Mutating a minibinder against a cytidyltransferase-like domain

The target, a bacterial cytidyltransferase-like domain-containing protein: MKTALIFGVFDKLHKGHFDLFNQIKNQGFNISVCLALDEVVKYRKGQTPIQSFNERKQALESTDGINKVVAGDKQEGTFGAIKSEDPDVIAIGYDQIELSRAIEKWLKDKQINIPLIFLRAFEPQKYKSSLLRN

The starting binder, 64 residues long: MKEFYFEAKGYRYRVRVDADEPVSLKFPDKSFKNLADVIDALKDELKKQFKGKKVFIHYIELIE

Folding the sequences together gives this model.
């Protein structure tokens, strides 16, 4: 079965997260999660997640359709999980446009041919983002 | 860069690839169930159209 890699914090799983997972599952993929480290989240957002890394990992591992959870990089932009997991696609959430640009550049620089798939927003009027490309 | 569209099991997708020429694909005469089913066929057809040259798929975007 083909694998999709998705990146995120996934703090306190909710309907929006489950919708993203369902979109990926409905496209025929198992899901591997690259889970952000507490210290990286603190650096970006000014505070750690509500749940610890291990709590978030355990919650994801208990979620139907999640095949594997791996730790994200300490140095942002390294994308070690792409190399280690070698996914068939990389799934990009509706609020992750900056991340998608970084991944596209990294893949091009490494000559790695893994397509991105862009996911739609759960309740688009409520969680609107700039997911549309040109 | 070139864009093209395809449909699989009621979903419509926009694909962007690293290609020098417009993409004109003929998929095998079979039904695909989902995106995972079509990826290998997509890569194979790109390889055939470009005579074995590697064509990178930037993204596949689900559209309505």
């Amino acid at each position: 079965m083909k694998t999709a890699l998705i990146f995120g914090v996934f703090d306190k799983l909710h309907k929006g997260h489950f919708d993203l997972f369902n979109q990926i599952k409905n496209q025929g993929f198992n899901i591997s999660v690259c889970l952000a480290l507490d210290e990286v989240v603190k650096y970006r957002k000014g505070q750690t997640p509500i749940q610890s890394f291990n709590e978030r990992k355990q919650a994801l591992e208990s979620t139907d359709g999640i095949n594997k959870v791996v730790a994200g990089d300490k140095q942002e932009g390294t994308f070690g999980a792409i190399k280690s997991e070698d996914p068939d696609v990389i799934a990009i959430g509706y609020d992750q446009i900056e991340l998608s640009r970084a991944i596209e550049k990294w893949l091009k620089d490494k000559q790695i041919n893994i397509p991105l798939i862009f996911l739609r927003a759960f309740e688009p009027q409520k969680y609107k983002s700039s997911l549309l490309r040109n | 860069m070139k864009e093209f569209y395809f449909e699989a099991k009621g979903y419509r997708y926009r694909v962007r690839v690293d290609a020098d020429e417009p993409v004109s694909l003929k998929f095998p005469d079979k039904s695909f169930k989902n995106l995972a089913d079509v990826i290998d066929a997509l890569k194979d057809e790109l390889k055939k159209q470009f005579k074995g040259k590697k064509v990178f798929i930037h993204y596949i975007e689900l559209i309505e």

The starting site had two parts. The binder's helix lay against target Lys2, Gln27, Gly28 and Phe29, while its third strand ran along target Gln111 to Phe118, making backbone hydrogen bonds to Asn113 and Leu116. Every structure and binding outcome here came from computation, and nothing was measured. All mutations were in the binder, and each mutant was built on and compared with the current lead, initially the starting design.

The mutant with Asn34Phe, Leu35Met, Lys54His and Phe56Leu was evaluated, and the predicted verdict was detrimental. Binder Asn34 and Leu35 had rested on target Gln27, Lys54 had grazed target Gln111 and Asn113, and Phe56 had covered that same stretch. The mutant could not be placed reliably on the target, so no single mutation could be blamed.

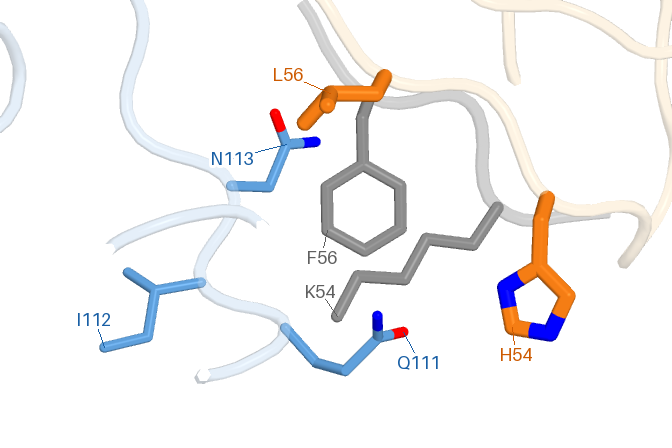
Phe56Leu and Lys54His, overlaid on the earlier pose near target Gln111, Ile112 and Asn113, with old side chains gray, new ones orange and target residues blue. Only one of the repeated predictions is pictured each time, with dashes for its possible hydrogen bonds; only those that persist from model to model count as bonds in the text.

Leu35Ala, Ala36Thr, Tyr59Phe and Ile60Arg together were a large predicted loss for binding. Again no dependable pose emerged. Binder Leu35 and Ala36 had fitted against target Phe29, Tyr59 against target Leu116 and Phe118, and Ile60 against target Pro115. Shrinking the leucine, crowding the alanine's position or adding charge to a nonpolar contact could each have hurt.

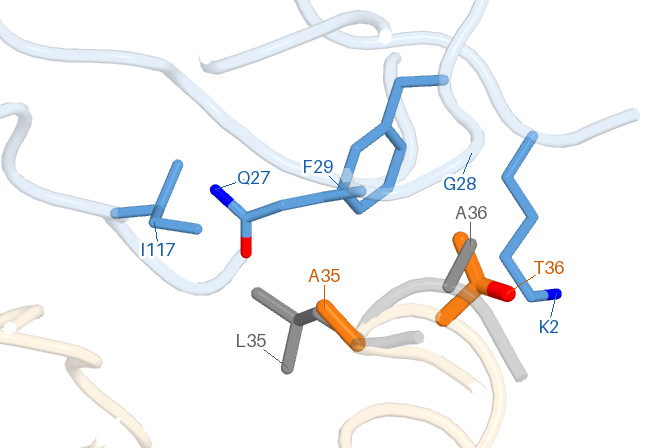
Ala36Thr and Leu35Ala beside target Lys2, Gln27, Gly28, Phe29 and Ile117.

The predicted consequence of Tyr13Trp with His58Lys was strengthened binding, and this mutant became the current lead. On the binder's second strand, Tyr13 had only brushed target Gln27, whereas the broader tryptophan ring packed against it. Lys58 kept the histidine's backbone hydrogen bond to target Leu116. Binder Leu35 gained contacts with target Gln27 and Ile117, and Tyr59 a hydrogen bond to target Glu104, while the hold on target Gln111 to Asn113 loosened. Credit could not be divided between the mutations.

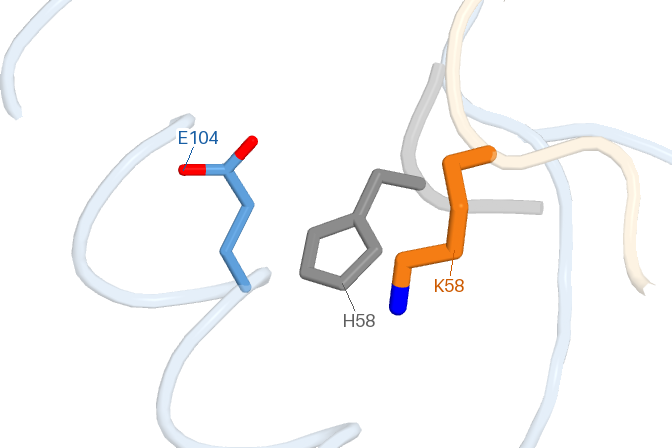
His58Lys with target Glu104.

The Lys9Asn mutant was set against the current lead, and its modelled binding was superior. In a binder loop, lysine had leaned on target Asn26 and Gln27. The shorter asparagine hydrogen-bonded to the backbone of Asn26, and binder Trp13 also reached target Leu119. A compact amide probably suited this spot better than a long, flexible chain. The mutation was carried forward.

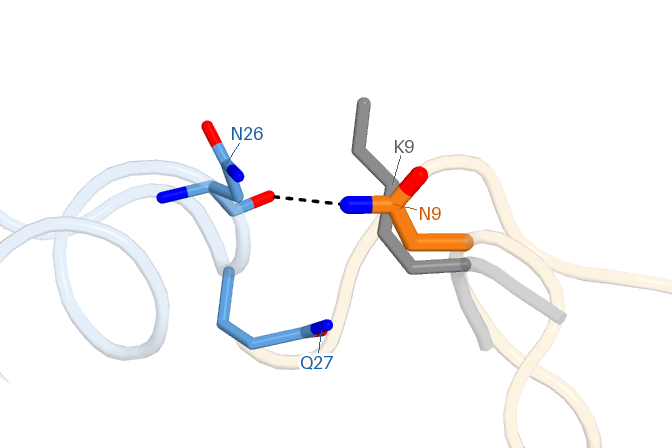
Lys9Asn beside target Asn26 and Gln27.

Per the model, Leu35Pro, Ile39Val, Ile57Thr and Glu61His together probably impaired recognition severely. The mutant had no trustworthy pose. Binder Leu35 had made backbone hydrogen bonds to target Gln27, and proline, lacking an amide hydrogen, cannot donate one. The other mutations altered side chains that had touched target Lys2 and Phe29 (Ile39), Pro115 (Ile57) and Phe118 (Glu61), so proline was only one suspect.

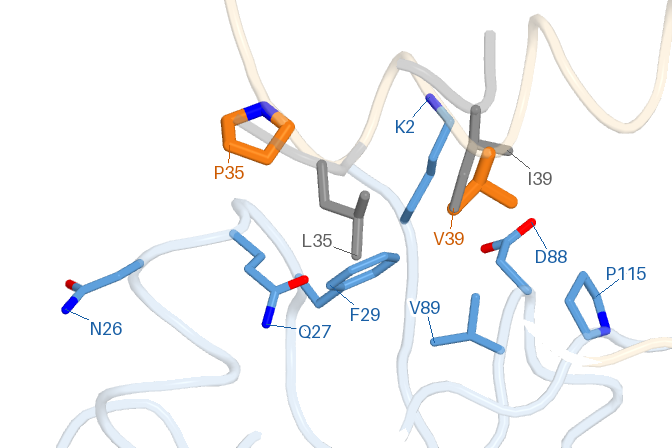
Leu35Pro and Ile39Val among target residues including Lys2, Gln27, Phe29 and Val89.

The Ala41Thr mutant was predicted to engage the target less strongly than the current lead did. Neither residue at this helix position touched the target steadily, and binder Ile63 even gained a backbone hydrogen bond to target Arg120. The contacts did not explain the loss, although a beta-branched residue such as threonine generally suits a helix less well than alanine.

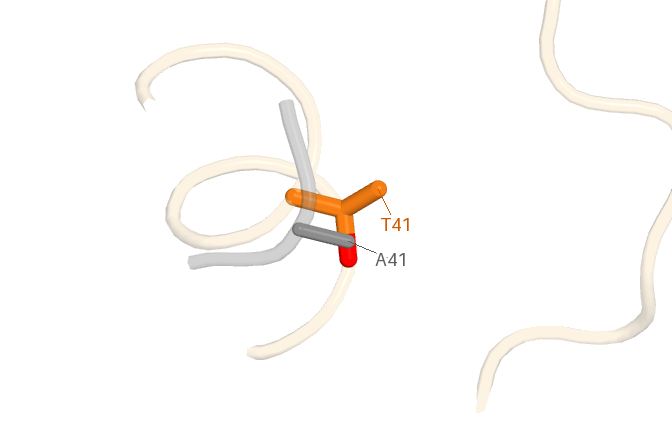
Ala41Thr, with no target residue near enough to draw.

For Lys2Leu, Asp44Glu, Leu46Ile and Leu62Tyr together, the computed verdict was beneficial, and all four entered the current lead. Only position 62, on the third strand, contacted the target. Tyrosine kept the leucine's backbone hydrogen bond to target Phe118 and its packing on Arg120, and added packing on Leu119. Binder Tyr11 also met target Arg120, while Trp13 left target Leu119 and Ala36 left target Lys2. The larger ring was a plausible source of the gain, but it was not tested alone.

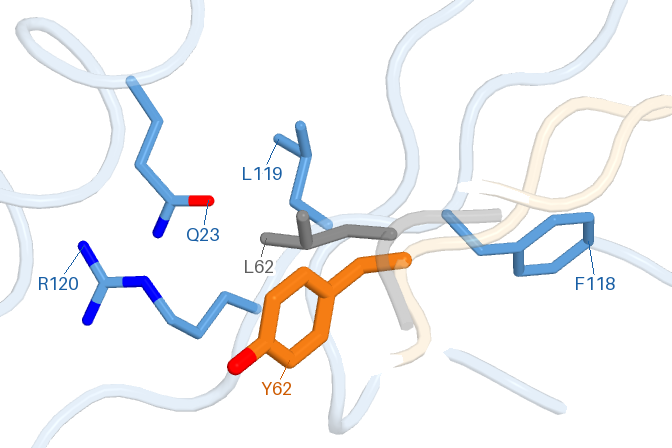
Leu62Tyr with target Gln23, Phe118, Leu119 and Arg120.

Tyr59Ser was binding-neutral in the prediction, and the current lead stayed. Tyrosine had hydrogen-bonded to target Glu104 and packed on it and on Phe118. Serine gave up Glu104 but touched target Leu116 and Phe118, while binder Leu35 lost target Ile117. Evidently neither the ring nor its hydrogen bond was essential.

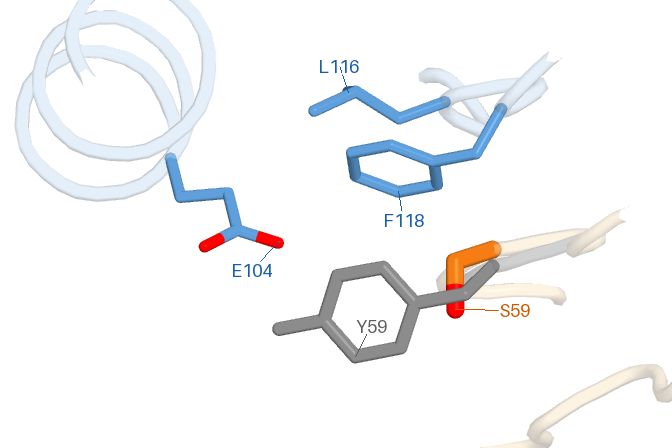
Tyr59Ser with target Glu104, Leu116 and Phe118.

The expected consequence of Ile39Ala with Phe56Tyr was greatly weakened binding. From the helix, binder Ile39 had packed on target Lys2 and Phe29, and alanine reached neither. Tyr56 lay against target Asn113 just as phenylalanine had, so the visible damage was at position 39.

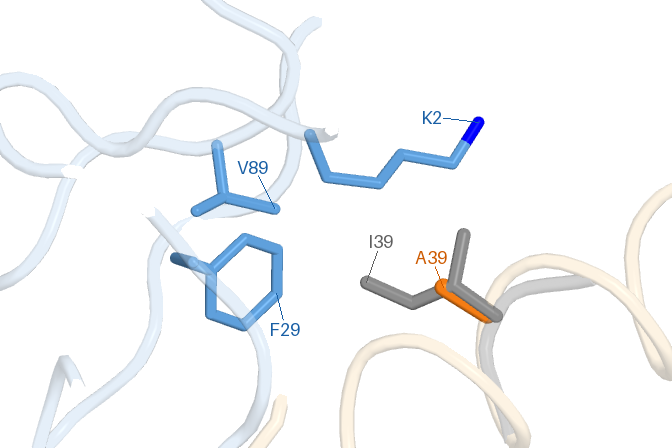
Ile39Ala facing target Lys2, Phe29 and Val89.

Phe56Tyr alone was set against the current lead, and its predicted binding was indistinguishable, so it was not kept. Either ring rested on target Asn113, and the hydroxyl added no contact. This pointed to Ile39Ala as the cause of the preceding loss, probably because a methyl group could not fill the nonpolar space against target Phe29.

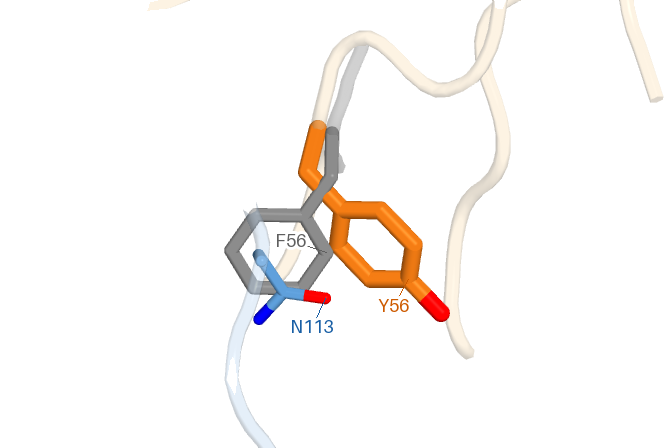
Phe56Tyr beside target Asn113.

Per the model, Ser24Thr probably left recognition intact. This binder loop position made no lasting target contact with either residue, so the extra methyl group had nothing on the target to act on. The current lead was unchanged.

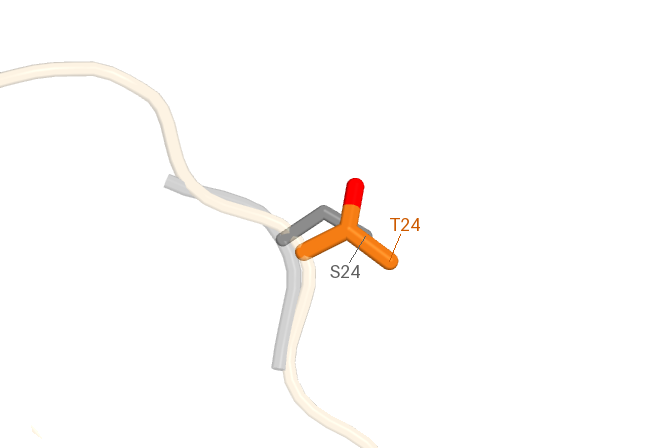
Ser24Thr, with no target residue within drawing range.

The Ala8Gln mutant was computed to engage the target less strongly than the current lead did. On the first strand, alanine had scarcely touched target Gln27, and glutamine formed a hydrogen bond to it. However, binder Asn9 lost its bond to target Asn26, Trp13 came off target Gln27, and Ile39 came off target Lys2. The longer side chain seemed to win its hydrogen bond by displacing more useful contacts.

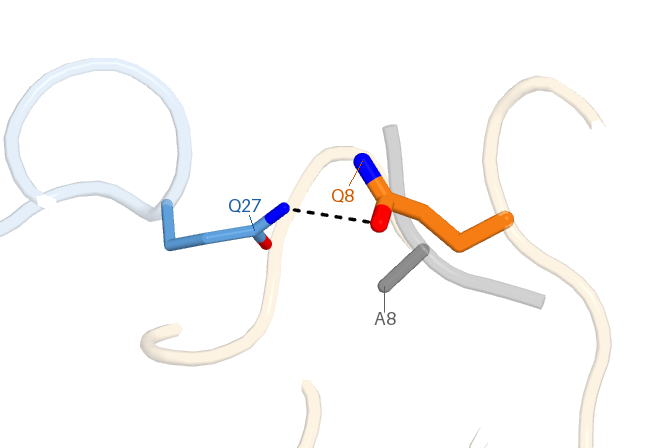
Ala8Gln beside target Gln27.

For Asp20Glu, Lys30Arg, Leu42Phe and Phe50Ala together, the predicted verdict was inconsequential, and none was kept. Position 42 lay in the helix and the others in loops. None touched the target consistently before or after, which probably explained why even sizeable changes in volume were tolerated.

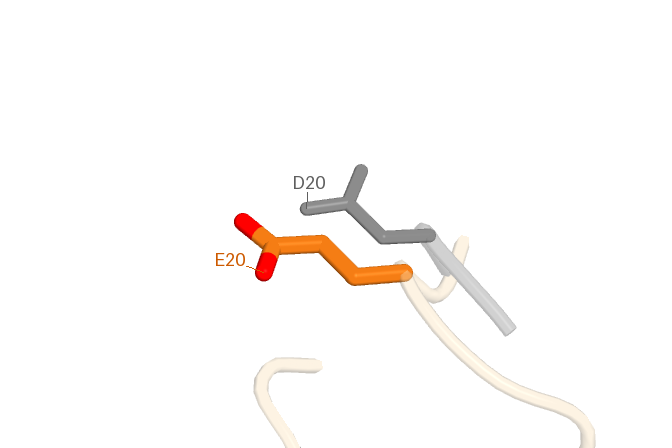
Asp20Glu, with no target residue close enough to show.

Asp40Glu with Tyr62Gln was a predicted loss for binding. Binder Asp40 had formed a salt bridge with target Lys2, but glutamate, with the same charge and one more carbon, hardly met it. Gln62 kept the backbone bond to target Phe118 and added a hydrogen bond to the backbone of Arg120, yet no longer packed on Leu119. Binder Tyr11 lost target Arg120 and Ile39 lost target Lys2, though Trp13 regained target Leu119. Either mutation could have been responsible.

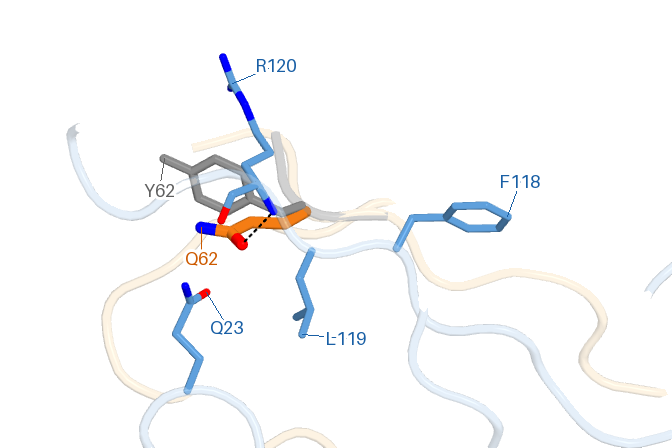
Tyr62Gln with target Gln23, Phe118, Leu119 and Arg120.

The modelled consequence of Trp13Gln was sharply weakened binding. Glutamine only skimmed target Gln27, where tryptophan had packed. Binder Tyr62 also lost its backbone bond to target Phe118, and Ile39 its contact with target Lys2. This single mutation isolated the importance of Trp13, whose bulk apparently helped seat both parts of the interface.

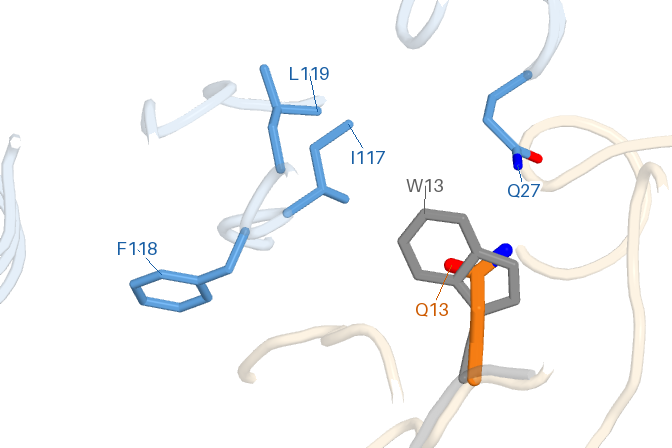
Trp13Gln with target Gln27, Ile117, Phe118 and Leu119.

The mutant with Ala8Gly and Tyr62Asn was set against the current lead, and its predicted binding was far inferior. Glycine, like alanine, only grazed target Gln27, but may have loosened the binder's strand. Asn62 kept the backbone bond to target Phe118 and lost the packing on Leu119 and Arg120. Binder Trp13 picked up target Ile117 and Leu119, while Tyr11 lost target Arg120 and Ile39 lost target Lys2. The shares of the two mutations remained unknown.

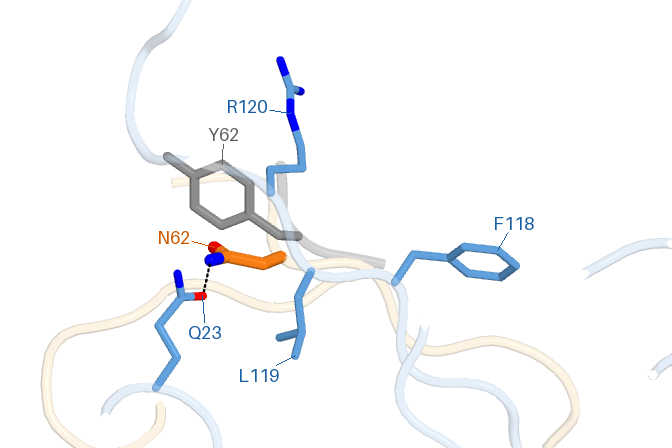
Tyr62Asn with target Gln23, Phe118, Leu119 and Arg120.

Per the model, Trp13Tyr with Tyr62Phe probably impaired recognition greatly. Tyr13 packed on target Gln27 and also hydrogen-bonded to it. Phe62 still packed on target Leu119 and Arg120, but its backbone bond to Phe118 was gone. Trp13Gln had broken that same bond, so tryptophan may have been needed to position the strand, although the missing hydroxyl at position 62 could also have mattered.

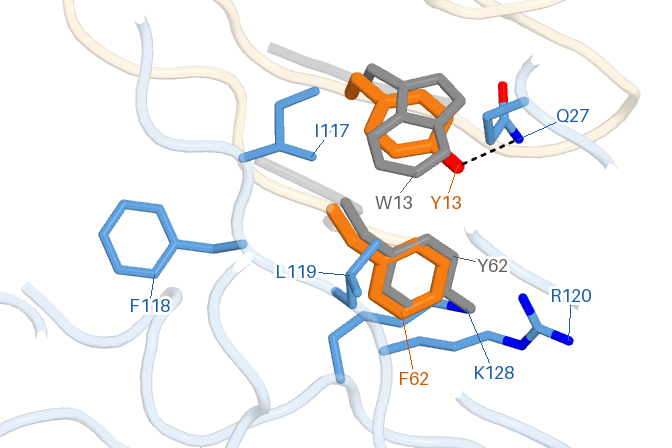
Tyr62Phe and Trp13Tyr among target residues including Gln27, Phe118, Leu119 and Arg120.

The best design overall carried Lys2Leu, Lys9Asn, Tyr13Trp, Asp44Glu, Leu46Ile, His58Lys and Leu62Tyr. It had a confidently modelled interface and was predicted to bind far better than the starting design.

Its sequence: MLEFYFEANGYRWRVRVDADEPVSLKFPDKSFKNLADVIDALKEEIKKQFKGKKVFIKYIEYIE

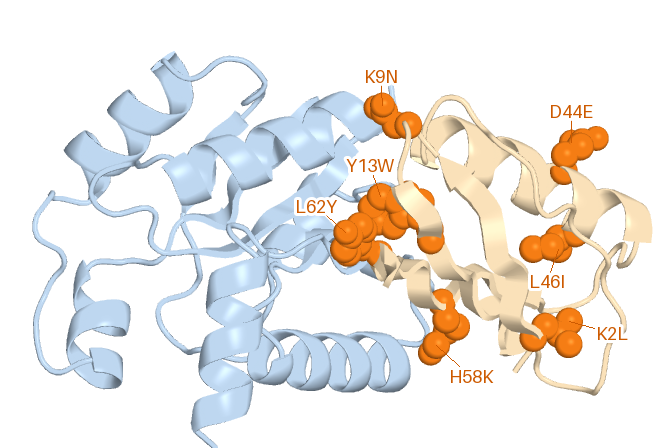
The whole final complex, with the target pale blue, the binder pale orange and side chains that differ from the start as orange spheres.

The predictions favored a binder that held two neighboring surfaces of this target. Around target Asn26 to Phe29, the clearest preferences were for tryptophan at binder position 13, asparagine at 9, a small residue such as alanine at 8, and a substantial hydrophobic side chain such as isoleucine at 39. Binder Leu35 and Ala36 bonded to target Gln27 through their backbones, and Asp40 paired with target Lys2, though these were only mutated alongside other positions.

Along target Leu116 to Arg120, the predictions favored strand pairing through the backbone at binder positions 58, 60 and 62, with tyrosine at 62 covering target Leu119 and Arg120. Every mutant that replaced this tyrosine fared worse, though each carried a second mutation. Position 56 accepted phenylalanine or tyrosine, and 59 accepted even serine. The predictions argued against shrinking positions 13 or 39, putting glutamine at 8 or threonine at 41, and trading established packing for an extra hydrogen bond.